Reshaping a minibinder against a DUF4265 domain-containing protein

The binder covered a patch of strands and loops on a DUF4265 domain-containing protein from Gammaproteobacteria. This surface mixed arginines and histidines with several acidic residues, a tryptophan, a phenylalanine and a methionine. Every structure and binding effect described here was inferred by computation, and none was measured.

Target sequence: MNQSGDEMTRHQRIVFRLERDEDGYPPSDYERLWAKPLPGGNYLIDNIPFFVMGISAGDEVSVRNEDGELIFDRLIKRSGASTFRLIPVDPSDSEKFRADFEALGCSVECHRRLGLIAASVPEFAPIQPFLDYLVEGQEKGVFDVEEGALRHELAV

Starting binder, 88 residues: GVRLLEEFDAVIRVRQDGETRDVLIRVLFLYDDDAPEEERYYLRFEFEGREVEWYLGVDAIFDSEEELKFPVANAISDELGVPAAVKR

The binder met the target chiefly through its second helix and the loop before it, with further contacts from its strands. Each variant was made from the best design so far, called the template, and compared with it.

The first variant changed E to S at position 67, in the second helix. The glutamate had rested against target W34, made a backbone hydrogen bond with it, hydrogen-bonded to target N47 and sat near the like charge of target E109. Following this mutation, the complex showed greatly improved predicted binding, and the variant became the template. Serine kept the backbone bond while the binder shifted. Binder E6 moved its salt bridge from target R112 to R113, binder F29 and D59 reached target R113 and R32 respectively, and binder F62 left target R13 and W34. A small, neutral side chain probably relieved the repulsion and let the binder settle differently.

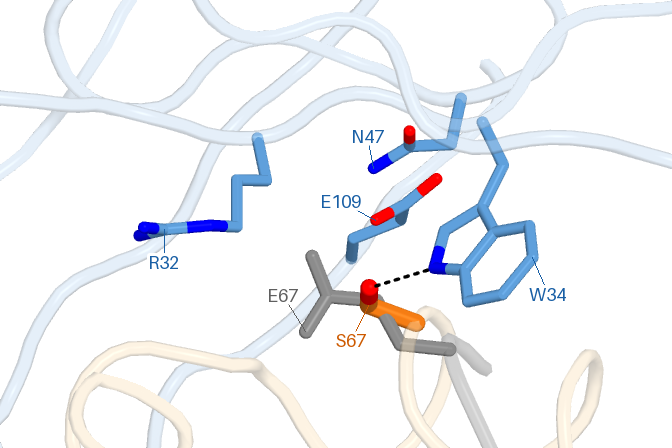
E to S at position 67, with the old side chain in gray, the new one in orange, and target R32, W34, N47 and E109 in blue. Only one of the repeated predictions is pictured each time, with dashes for its possible hydrogen bonds; the text follows the consensus of the predictions, so the two can differ.

The next mutation was D to P at position 78, where the aspartate formed a salt bridge from the second helix to target R10. This variant had a large loss of predicted affinity. Proline still touched R10 but could not pair with its charge, and a regained bridge from binder E6 to target R112 did not compensate. Lacking an amide hydrogen, proline may also have disturbed the helix.

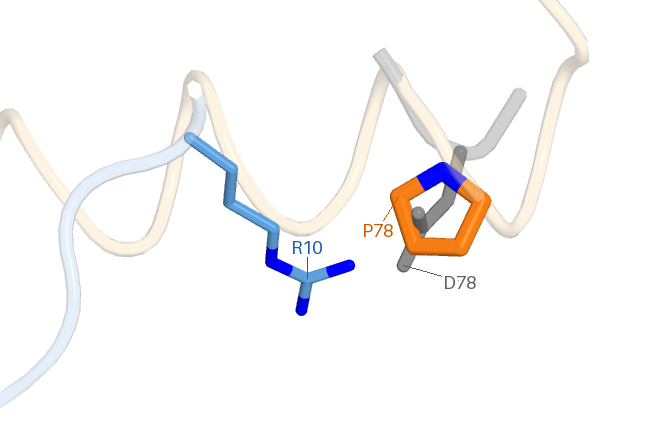
D to P at position 78, beside target R10.

Two mutations in that helix then came together, F to Q at position 70 and N to D at position 74. F70 had lain against target H11 and W34, while N74 touched target R10 and hydrogen-bonded to the backbone of H11. The pair seemed to hurt predicted binding badly. The binder could not be placed reliably, so its new contacts were unknown. Glutamine lacks a broad aromatic face and aspartate lacks asparagine's hydrogen-bond donor, and either loss could have mattered.

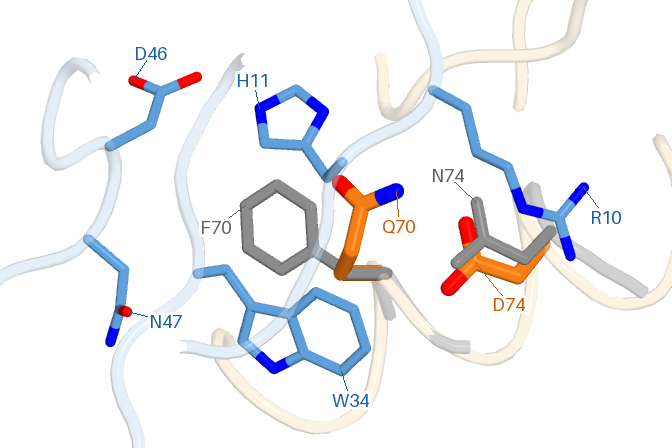
F to Q at position 70 and N to D at position 74, laid onto the template's pose near target R10, H11 and W34.

Another variant combined F to L at position 62, in the first helix, with E to D at position 66, in the second. F62 had contacted target P27 and S28 and made a backbone hydrogen bond with target H111, and E66 had touched target E109. Modelled engagement was comparable to that of the template, which was retained. Leucine kept only the backbone bond, and aspartate stayed against E109 despite their like charges. The ring's contacts therefore appeared dispensable, at least in this pairing.

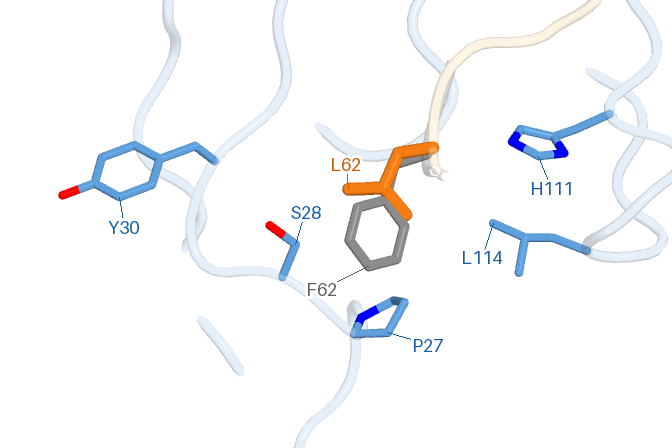
F to L at position 62, with target P27, S28 and H111.

D to E at position 78 was then paired with A to L at position 85. D78 had bridged to target R10, and A85, in the fifth strand, had rested against target M8. After these mutations, predicted binding was impaired. Both interactions persisted, so the contacts did not explain the decline. Either longer side chain may have fitted less comfortably.

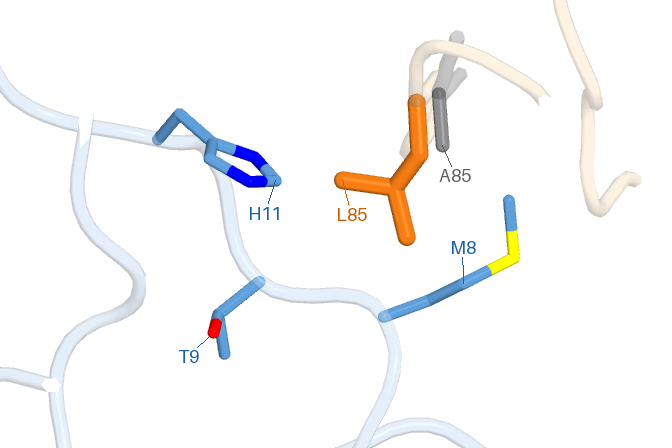
A to L at position 85, with target M8, T9 and H11.

At the binder's amino terminus, G to M at position 1 replaced a residue with no lasting target contact. Predicted affinity stayed about level, and the mutation was not kept. Methionine found no steady partner either, as suited a position outside the interface.

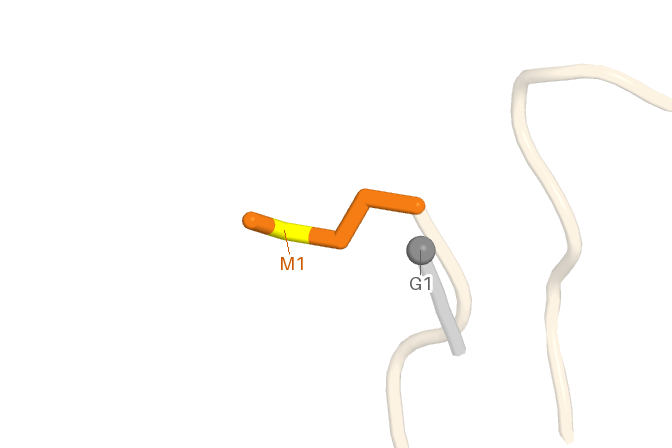
G to M at position 1, with no target residue near enough to draw.

The following variant carried F to H at position 62 and N to D at position 74. The old residues had contacted target P27, S28 and H111, and target R10 and H11, respectively. Together the changes appeared to do considerable harm to computed binding. Histidine kept the backbone bond with H111, hydrogen-bonded to S28 and touched target F51, while aspartate formed a salt bridge with R10 but lost the bond to the H11 backbone. Nearby, binder I61 and D63 gained hydrogen bonds and binder S64 left H111. The new polar contacts may not have repaid the cost of shedding water or losing asparagine's donor, but neither mutation could be blamed alone.

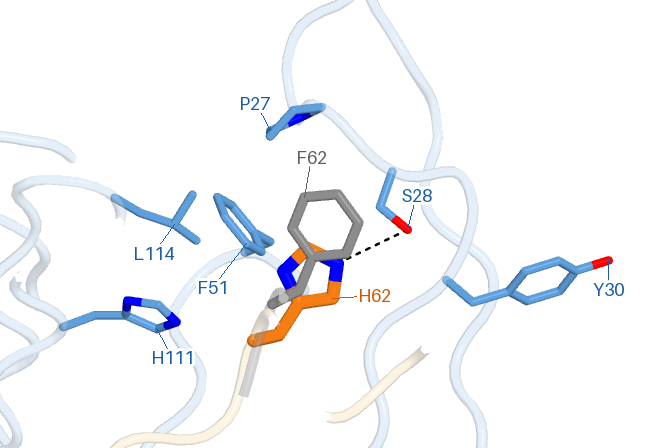
F to H at position 62, with target P27, S28, F51 and H111.

Next came W to A at position 54 with D to Y at position 78. W54, in the fourth strand, had only grazed target R10, the salt-bridge partner of D78. Modelled engagement was reduced relative to the template. Alanine made no steady contact, tyrosine lay against R10 without a complementary charge, and binder E6 regained its bridge to target R112. The lost charge pair was a plausible cause, although removing a tryptophan might also have loosened the binder's fold.

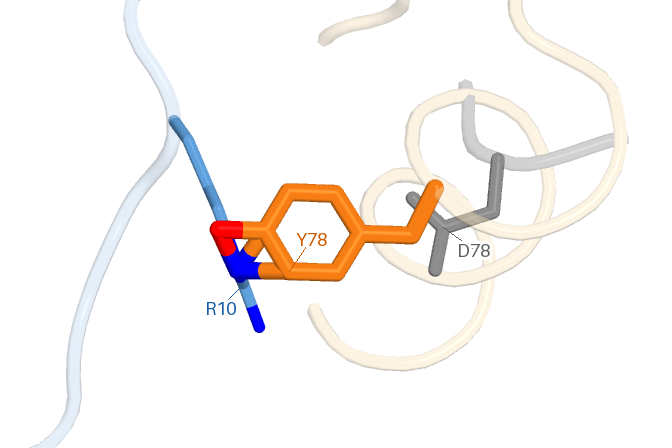
D to Y at position 78, beside target R10.

F to K at position 62 was combined with E to N at position 66, replacing the ring beside target P27 and S28 and the acid beside target E109. With these mutations, the complex showed severely impaired predicted binding. Lysine kept only the backbone bond with target H111, and asparagine still touched E109. Binder I61 and F70 gained contacts, but binder E6 and F29 left target R113 and binder D59 left target R32. Since leucine had been tolerated at position 62, a positive charge near this arginine-rich surface was a likelier cause than the missing ring, though asparagine may have contributed.

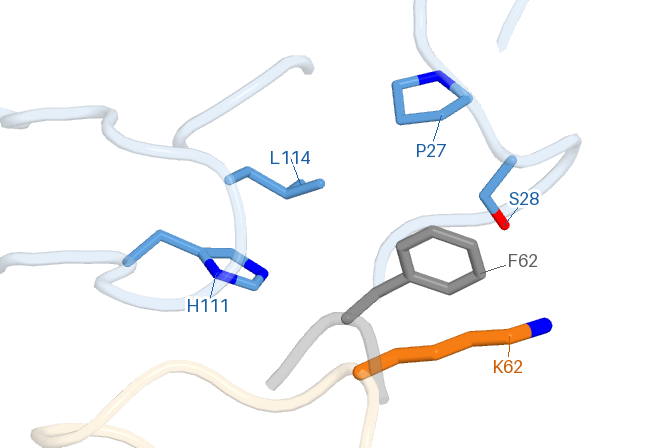
F to K at position 62, with target P27, S28, H111 and L114.

In the binder's first strand, R to E at position 13 reversed the charge of a residue that lay against target M8. The variant lost predicted affinity. Glutamate made no steady contact, and binder R88 lost its salt bridge and hydrogen bond to target D46, although binder I61 gained contacts with target H111 and R113. The acidic target residues D6 and E7, just before M8, may have disfavored another negative charge.

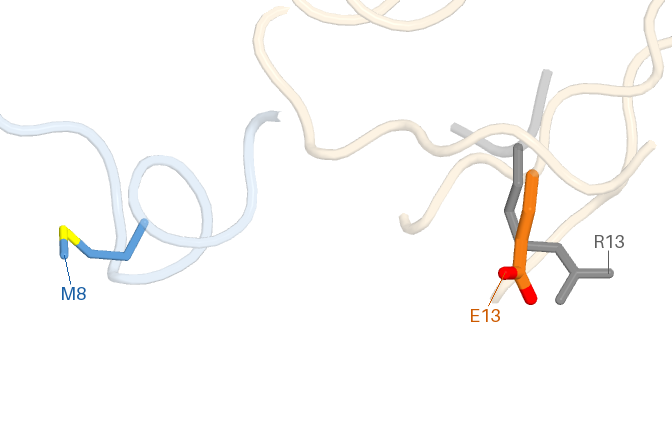
R to E at binder position 13, beside target M8.

Along the same strand, R to L at position 15 replaced another arginine that touched target M8. The change seemed to do little to computed binding and was not carried forward. Leucine also touched M8, suggesting that a hydrocarbon surface served here about as well as a charged side chain.

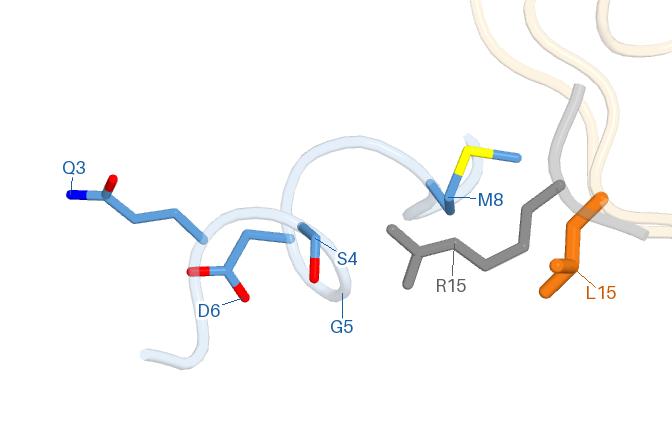
R to L at position 15, with target Q3, S4, G5, D6 and M8.

A further variant joined R to P at position 13 with F to N at position 70. The arginine had contacted target M8, and the phenylalanine target H11 and W34. Predicted engagement fell far below that of the template, and no dependable arrangement of the complex emerged. Proline could have disrupted the strand's hydrogen bonding, and asparagine could have left the target's two rings poorly covered, but these effects could not be separated.

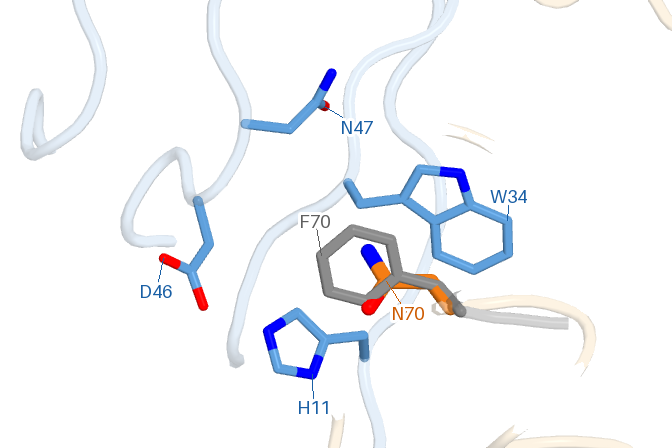
F to N at position 70, laid onto the template's pose near target H11, W34, D46 and N47.

F to I at position 62 and F to H at position 70 then replaced the ring beside target P27 and S28 and the ring beside target H11 and W34. Following these mutations, modelled binding was much weaker. Isoleucine had no steady contact, lacking even the backbone bond with target H111, whereas histidine still met H11 and W34. Binder E6 regained target R112, and binder R88 lost its hydrogen bond to target D46. Isoleucine's branching near the backbone may have displaced the first helix, or the smaller, more polar histidine may have been a poor substitute for phenylalanine.

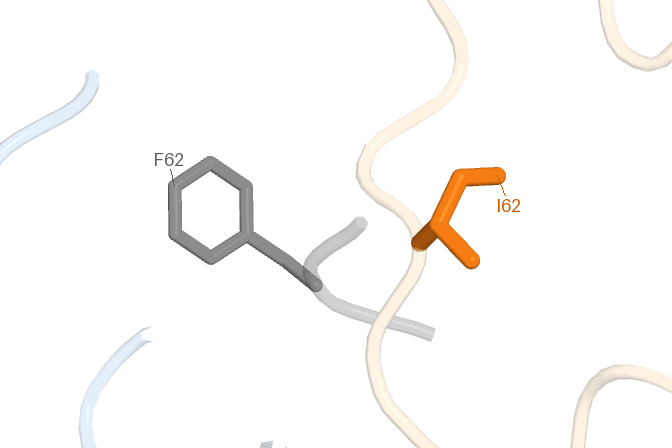
F to I at position 62, with the old binder laid onto the new pose and no target residue near enough to draw.

The next variant carried P to D at position 71 and A to V at position 85. P71, in the second helix, had rested against target W34, and A85 against target M8. The result was a gain in predicted affinity, and both mutations entered the template. Aspartate kept the W34 contact and added a salt bridge with target R13, while valine stayed against M8. Binder D63 replaced D59 as the partner of target R32. The new charge pair was an attractive explanation, but removing a helical proline or covering M8 more fully could also have helped.

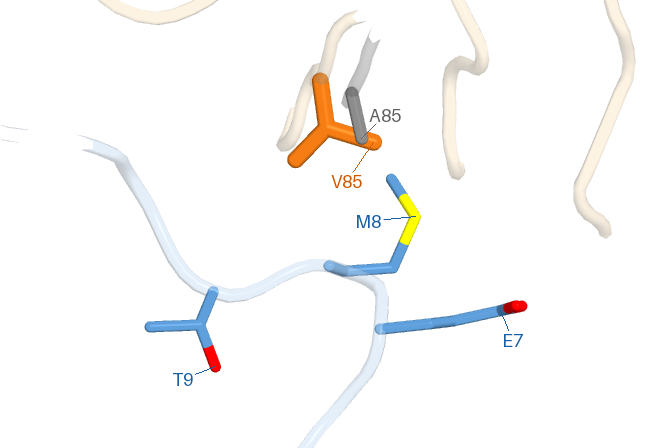
A to V at position 85, with target E7, M8 and T9.

On this template, E to Y at position 65 was paired with D to W at position 71. These acids of the second helix had formed salt bridges with target R112 and R13, respectively. The changes appeared to hurt predicted binding greatly, and the binder's position became too uncertain to assign contacts. Two bulky, neutral rings probably sacrificed charge complementarity and may have crowded the interface.

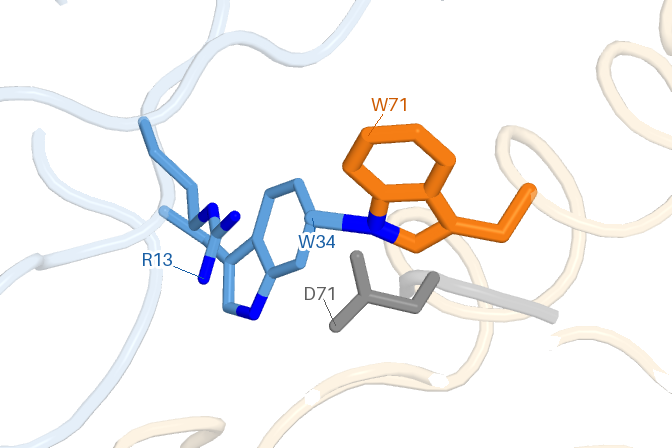
D to W at position 71, with target R13 and W34.

In the loop between the helices, S to A at position 64 altered a residue nestled against target F50 and H111. Computed engagement was comparable to the template's, and serine was retained. Alanine made the same contacts, suggesting that the hydroxyl added little.

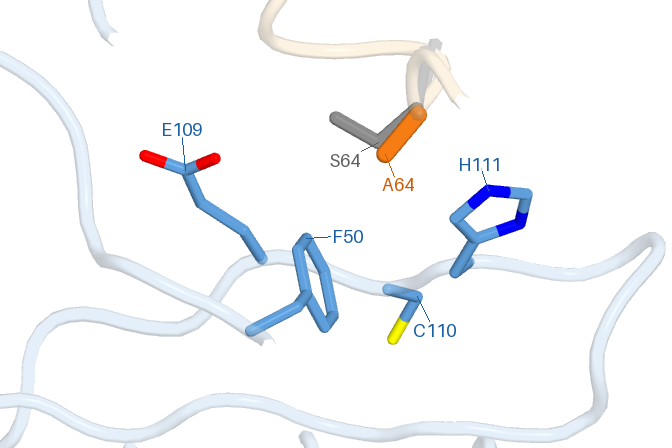
S to A at position 64, with target F50, E109, C110 and H111.

The best design thus carried E to S at position 67, P to D at position 71 and A to V at position 85. It was predicted to bind far better than the starting binder, with a confidently modelled interface.

Final binder: GVRLLEEFDAVIRVRQDGETRDVLIRVLFLYDDDAPEEERYYLRFEFEGREVEWYLGVDAIFDSEESLKFDVANAISDELGVPAVVKR

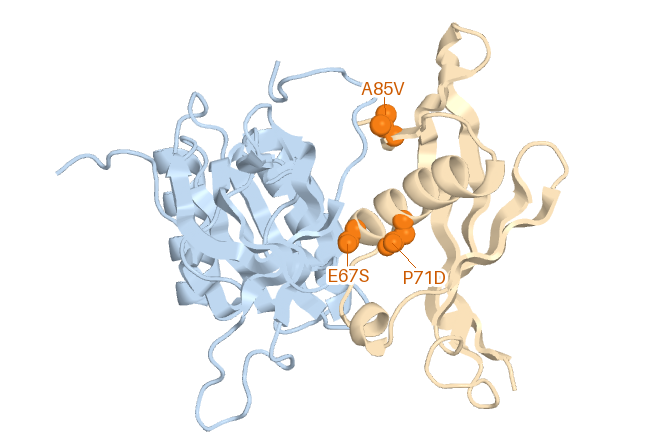
The final complex, with the target in pale blue, the binder in pale orange and the side chains that differ from the start as orange spheres.

The predictions favored a binder whose second helix lay across target W34, with a small, neutral residue at position 67, the only beneficial mutation tested alone. They favored phenylalanine at position 70 against target H11 and W34, and asparagine at position 74 for the H11 backbone, although that evidence came from paired mutations. Around this center, acids met the target's arginines: binder D63 paired with R13 and R32, E65 with R112, D71 with R13, and D78 with R10. Target M8 was covered by binder R13 and V85, with either arginine or leucine at position 15. Position 62 accepted phenylalanine or leucine, and position 64 serine or alanine.

The predictions disfavored glutamate at binder positions 13 and 67 and proline at position 78. With less certainty about the individual cause, they also disfavored variants with polar replacements for F70, aspartate at position 74, histidine, lysine or isoleucine at position 62, leucine at position 85, or aromatic rings in place of the helix's salt-bridging acids.